Q: The target is a flavodoxin-like protein from Salisediminibacterium: MKTAVIYCSKHGTAHKTAVYISNAIPDSELIELSTSKKTDFRHYDRVILGASVHMGQINRRMKALIQHHESLLLEKRIGLFLCCMHEDMEAQLQFENAFPESLREHASAIVLPGGELIFSKMNMFEKMIVRRVTGSGDDQSTLNYQALDTFIQAMKSEAYQR

The starting design is a 68-residue minibinder: QFSPTLYEYLDYFLYQARRIRDPRGRERLFRLVEEAIEEAGEEAGISREEVRFLLRRFRAGRRVVRRQ

The two are predicted to dock like this:
């Protein structure tokens, strides 16, 4: 089974999550949308789409991919993940805003694995902003690797059993 | 271009603002973030255009929060 793990943002939580998923799924291809020249996904049987929320929106390239390829994606085994620091109903609301209902209802598995706020990955200007707002510079992580493992197992088991 | 991590922080600040029931408290948090962007930009010598771009991005999210 040919798998694509597609995400946007080369150096963020979505990247870290996509790598974790790809490492656990044999014969998977990791595709970062901001640097990829390829947009033909017809040869994948399974597609995992993931993003982080940035100011209430997912990346425009991910939105465009979904809008332009919706019928093709609905023919595939789909997994969805959304990284955010939001909890409970707020996280669910962000997920519903990020992915259209047709894709959400079609998906074989979804996960809201949490997120990270990694102060040390920012440049000096960016750090100054965050420190002025928060008064600190500590990294934070709410990533739930057990939820990710459950999602990965759900994405793998049906394909190999059948 | 600003890091994805900065945008994740800004989204987190907007999320925190949504949880403040008092509109005056929400506005204080918005002001704190916007002032931090402006003051850090001046201190770090970042161009006015880059500061304005970042402020526009944050203010778009602020408008969404205010409609609630």
């Amino acid at each position: 089974m040919k798998t694509a793990v597609i995400y946007c943002s080369k150096h963020g939580t979505a990247h870290k999550t996509a790598v974790y998923i790809s490492n656990a799924i044999p014969d998977s291809e990791l595709i970062e949308l901001s640097t990829s020249k390829k947009t033909d996904f017809r040869h994948y049987d399974r597609v995992i789409l993931g993003a982080s929320v940035h100011m209430g929106q997912i990346n425009r390239r991910m939105k465009a991919l979904i809008q332009h390829h919706e019928s093709l994606l609905l023919e595939k085994r789909i997994g969805l993940f959304l990284c955010c620091m939001h909890e409970d109903m707020e996280a669910q609301l962000q997920f519903e805003n990020a992915f259209p209902e047709s894709l959400r209802e079609h998906a074989s598995a979804i996960v809201l694995p949490g997120g990270e706020l990694i102060f040390s990955k920012m440049n000096m200007f960016e750090k100054m902003i965050v420190r002025r707002v928060t008064g600190s510079g500590d990294d934070q992580s709410t990533l739930n690797y057990q939820a990710l493992d459950t999602f990965i197992q759900a994405m793998k088991s049906e394909a190999y059993q059948r | 271009q600003f890091s994805p991590t900065l945008y994740e922080y800004l989204d987190y600040f907007l999320y925190q603002a949504r949880r403040i029931r008092d509109p005056r408290g929400r506005e204080r948090l918005f002001r704190l973030v916007e002032e931090a962007i402006e003051e850090a930009g001046e201190e770090a010598g970042i161009s006015r255009e880059e500061v304005r771009f970042l402020l526009r991005r944050f203010r778009a999210g602020r408008r969404v929060v205010r409609r609630q």

Where do they meet?

A: Binder helix 1 lies across target loops that include H54, M55, M85, H86 and L117. Helix 2 runs along a largely hydrophobic target helix bearing F125, M128, I129, R132 and V133, while helix 3 reaches target M55 and F125. All structures and binding effects here are computed predictions, not measurements.

Q: What does A36N do in binder helix 2?

A: It is predicted to be tolerated, with no gain, so the starting design stays. Alanine rests against target I129 and R132, whereas asparagine meets R132 and V133. Binder E39 loses its salt bridge to R132, apparently at little cost.

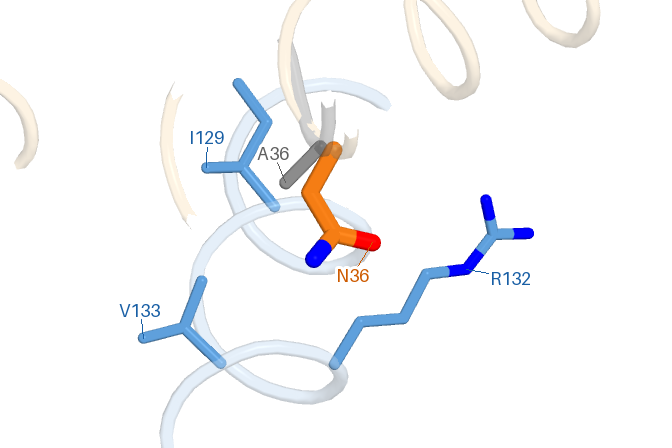
A36N is shown with the old side chain in gray, the new one in orange, and target I129, R132 and V133 in blue. These views use one predicted model apiece and draw its polar contacts as dashes; the discussion ignores those that don't recur across predictions.

Q: And L54S, in helix 3?

A: Predicted affinity decreases sharply, and the edit is dropped. Leucine touches target F125, but the serine design cannot be placed reliably, so its contacts are unknown. A small polar residue may remove hydrophobic support for the interface or the binder's own fold.

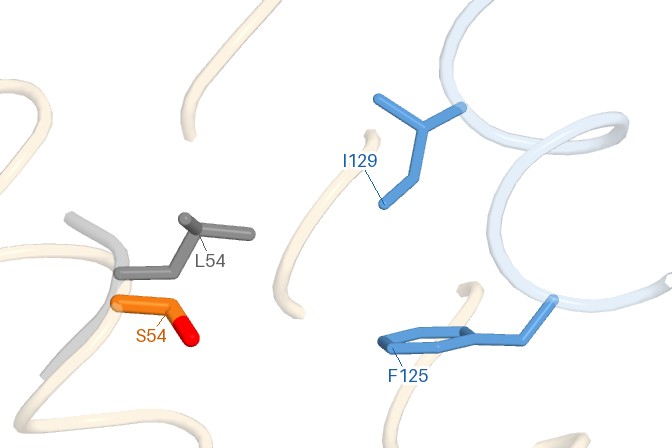
L54S is shown with target F125 and I129.

Q: How does L14H fare in helix 1?

A: Predicted affinity is essentially unchanged, and leucine stays. Leucine lies against target M55, which histidine only grazes, and binder D11 loses its hydrogen bond to target H86. Close hydrophobic contact at position 14 seems dispensable.

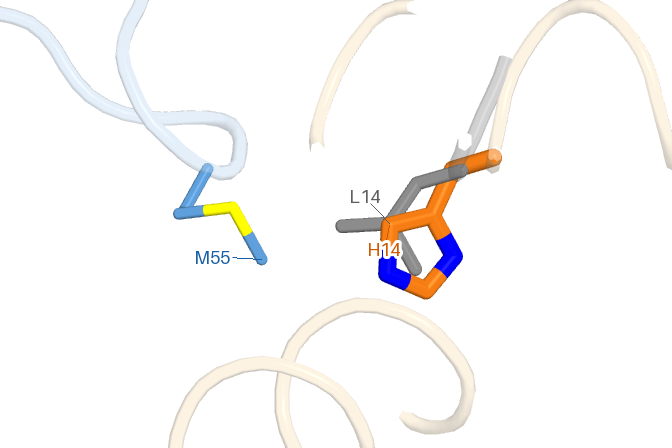
L14H appears beside target M55.

Q: What about Y12W in helix 1 together with L32K in helix 2?

A: The pair is predicted to be advantageous and makes the best design so far. Tryptophan covers target M85 and L117, as tyrosine does, but with a broader ring. Lysine keeps leucine's contact with target V133 and adds a hydrogen bond to its backbone. Binder E8 also gains a bond to the backbone of target T13, and binder F13 reaches target V130. This design cannot separate the two edits' contributions.

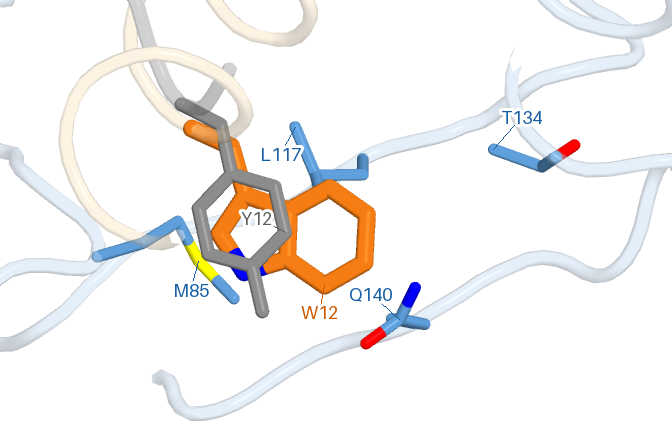
Y12W is shown among target M85, L117, T134 and Q140.

Q: With both carried forward, what happens on reversing the charge with K32E?

A: The reversal is predicted to be tolerated, without improving on lysine, which stays. Glutamate loses the backbone hydrogen bond to target V133 and hardly reaches that residue, suggesting that neither the bond nor the positive charge is essential.

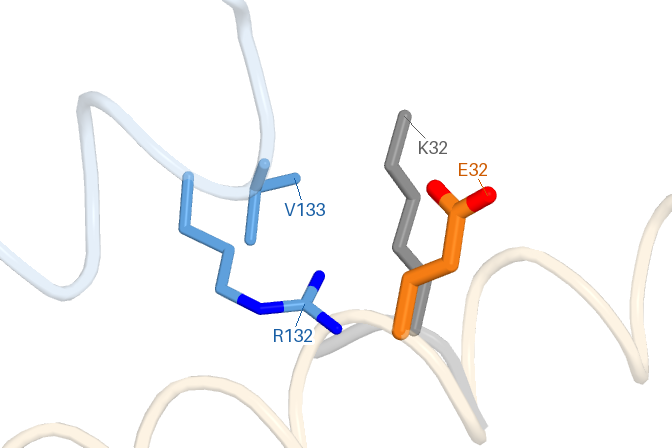
K32E appears with target R132 and V133.

Q: What comes of combining Y7Q and Y9F in helix 1?

A: They are predicted to be severely damaging, so both tyrosines stay. At position 7, glutamine keeps contact with target M55 but loses H54. At position 9, phenylalanine lacks the hydroxyl for tyrosine's bond to the backbone of target D138, and it trades target F119 and M122 for V133 and T134. Binder E8 also loses its bonds to target T13. Either edit, or both, may unsettle the helix's seating.

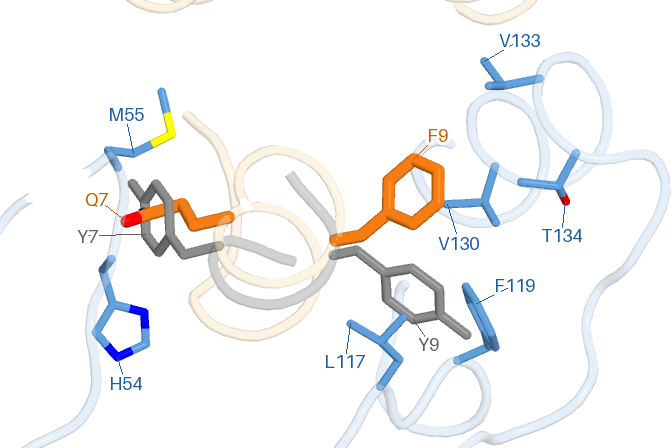
Y7Q and Y9F are shown with target residues including H54, M55, L117, F119 and V133.

Q: And P4E, at the start of helix 1?

A: Predicted affinity increases, making this the best design so far. Proline simply touches target S9 and H11. Glutamate hydrogen-bonds to target S9 and the backbone of K10, H11 and G12, and also contacts H54. Backbone NH groups in a loop can cradle a carboxylate, which plausibly explains the gain.

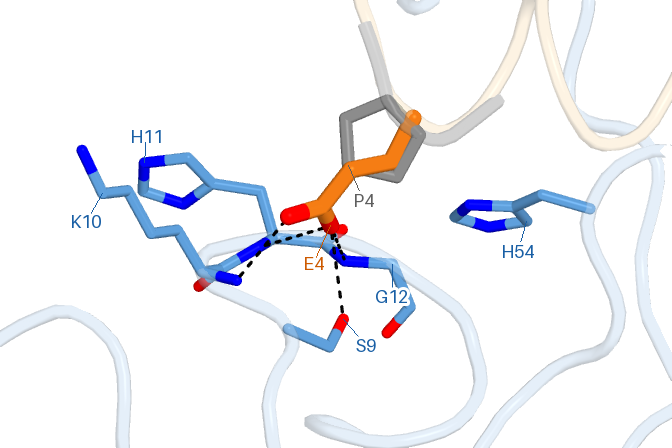
P4E appears with target S9, K10, H11, G12 and H54.

Q: Building on that, what does A40L do in helix 2?

A: It is predicted to be neutral, so alanine stays. Leucine retains alanine's contacts with target F125, M128 and I129 and adds R132. Meanwhile binder L6 loses contact with I129, and binder E39 no longer lies against R132, so gains and losses may cancel.

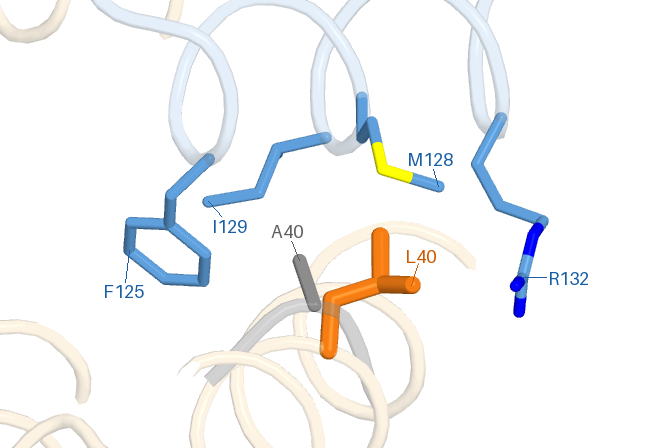
A40L is shown with target F125, M128, I129 and R132.

Q: What about A40S paired with L54F in helix 3?

A: There is a large decrease in predicted affinity, and neither is kept. Serine preserves alanine's contacts and adds hydrogen bonds to target R132 and the I129 backbone. Binder L54 only brushes target F125 and I129 at this stage, and phenylalanine finds no stable contact. These changes hardly explain the drop. Given L54S, disturbed packing within the binder is plausible, but serine could also contribute.

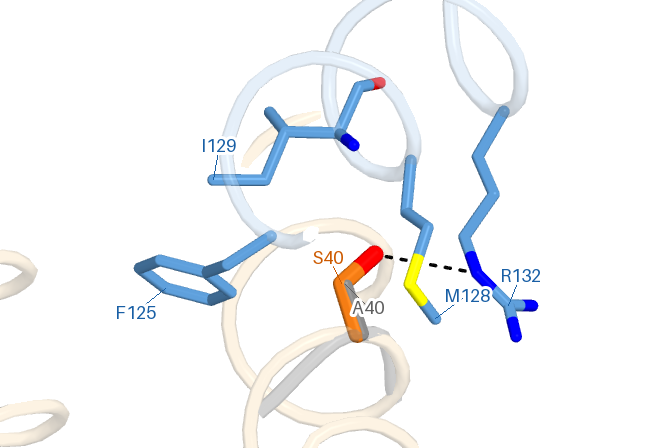
A40S appears among target F125, M128, I129 and R132.

Q: How does R57Q, also in helix 3, turn out?

A: It is predicted to be damaging, so arginine stays. Arginine lies along target M55, which the shorter glutamine scarcely reaches, and binder D11 no longer rests against target H86. Arginine's length may help enclose the methionine.

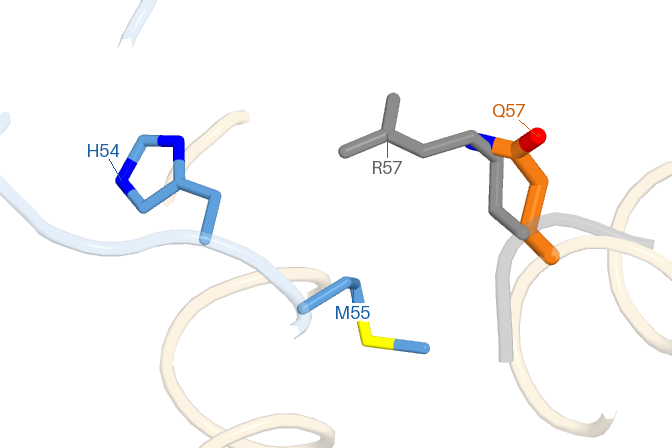
R57Q is shown beside target H54 and M55.

Q: Back at the start of helix 1, what does E4V do?

A: Predicted affinity decreases, and glutamate is retained. Valine still touches target S9, but the hydrogen bonds to the loop from S9 to G12 vanish, along with the H54 contact. Like proline, it has no side-chain acceptor, supporting the idea that this loop favors a polar partner.

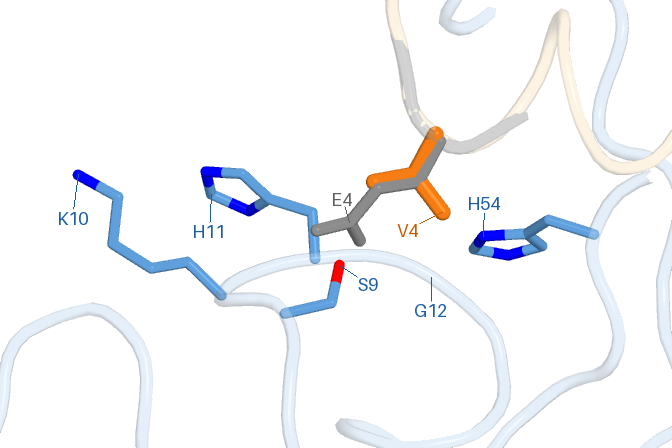
E4V appears with target S9, K10, H11, G12 and H54.

Q: And A40V in helix 2?

A: Valine is predicted to be tolerated but brings no benefit, so it is not adopted. It meets target F125, M128 and I129 just as alanine does, while binder F2, A36 and E39 give up some contact with that helix. As with leucine, extra bulk seems to add nothing overall.

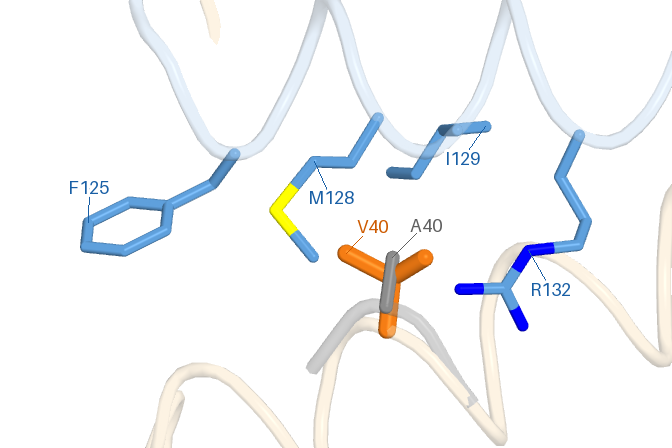
A40V is shown with target F125, M128, I129 and R132.

Q: What does shortening an acid with E8D do in helix 1?

A: This edit is predicted to be advantageous and joins the best design so far. Glutamate hydrogen-bonds to target T13, whereas aspartate bonds to target H54. Binder D11 gains contact with H54 but loses its bond to target G56, and binder E4 lets go of target G12 and H54. The shorter acid may suit the histidine, though such mixed changes leave the cause uncertain.

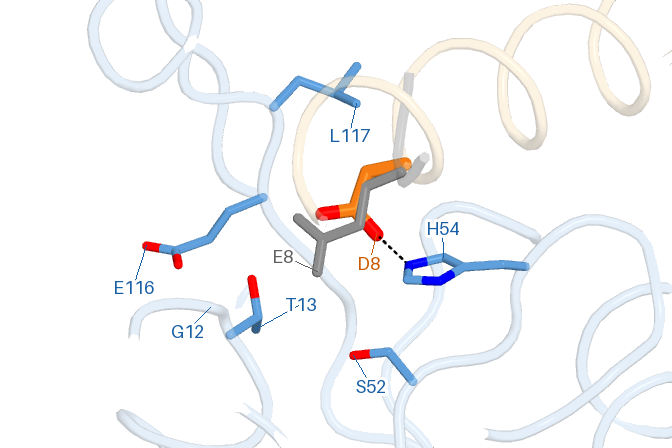
E8D appears with target residues including T13, S52 and H54.

Q: From there, what about W12F in the same helix?

A: Predicted affinity holds about level, and tryptophan stays. Phenylalanine keeps the contacts with target M85 and L117 but loses Q140. A smaller aromatic ring appears sufficient for this hydrophobic patch.

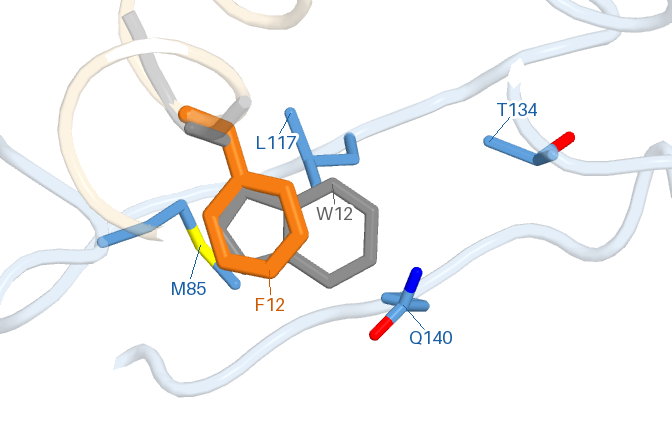
W12F is shown among target M85, L117, T134 and Q140.

Q: How does K32F fare in helix 2?

A: It is predicted to be damaging and is dropped. The ring contacts target R132 and V133 but loses lysine's backbone bond to V133, while binder A36 loses target I129. Since glutamate forfeits that bond harmlessly, the ring's bulk or hydrophobicity is the likelier problem.

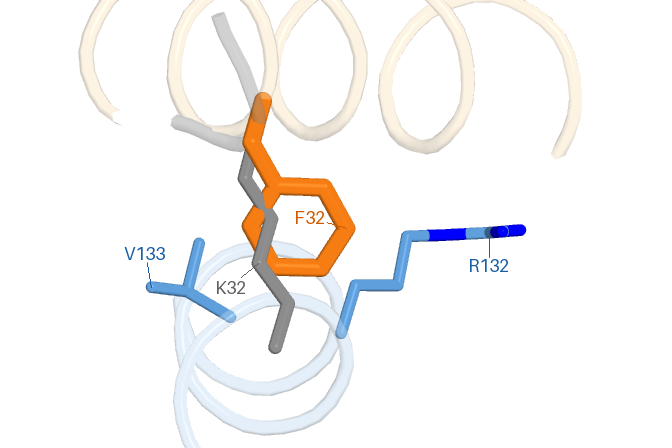
K32F appears beside target R132 and V133.

Q: And V33L with A36L, both in helix 2?

A: Predicted affinity decreases steeply, so neither is kept. Position 33 still meets target V133, while position 36 keeps R132 and trades I129 for V133. Binder K32 loses its hold on V133, and binder E39 no longer lies against R132. The larger side chains may crowd the facing helices, though neither edit is isolated.

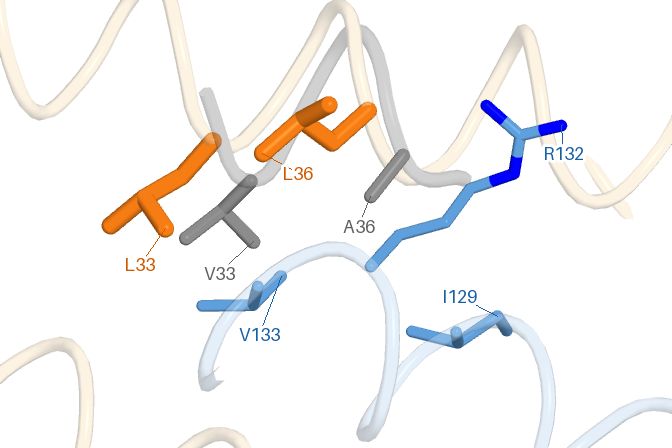
V33L and A36L are shown with target I129, R132 and V133.

Q: Which design is best overall?

A: The one carrying P4E, E8D, Y12W and L32K. Its predicted affinity is far above the starting design's, and its interface is modelled with confidence.

Its sequence is: QFSETLYDYLDWFLYQARRIRDPRGRERLFRKVEEAIEEAGEEAGISREEVRFLLRRFRAGRRVVRRQ

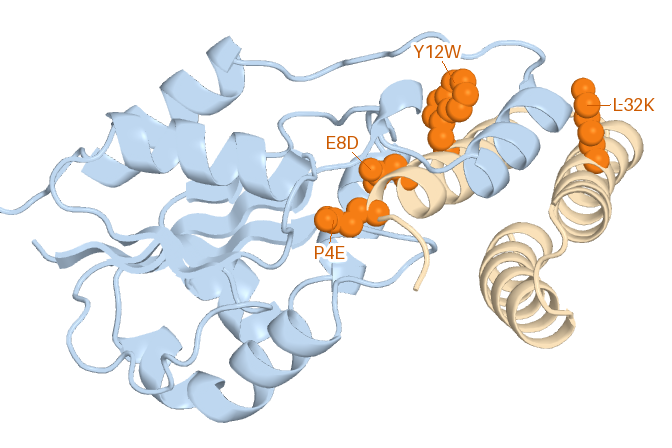
The final complex shows the target in pale blue and the binder in pale orange, with side chains that differ from the start as orange spheres.

Q: So what does this target want from a binder?

A: The predictions favor acids early in helix 1: glutamate at binder position 4 for the target loop around S9, and aspartate at 8 for target H54. They favor tryptophan or phenylalanine at 12 over target M85 and L117, and keeping binder Y7 and Y9, whose joint replacement is costly. Position 14 accepts leucine or histidine.

Along the target helix from F125 to V133, they favor a flexible, charged residue of either sign at binder position 32 over phenylalanine. Alanine suffices at 36 and 40, with asparagine tolerated at the former and valine or leucine at the latter. In helix 3, they favor keeping L54, possibly for the fold, and the long R57 beside target M55. They argue against valine at 4, serine at 54, glutamine at 57, leucines at both 33 and 36, and pairing A40S with L54F.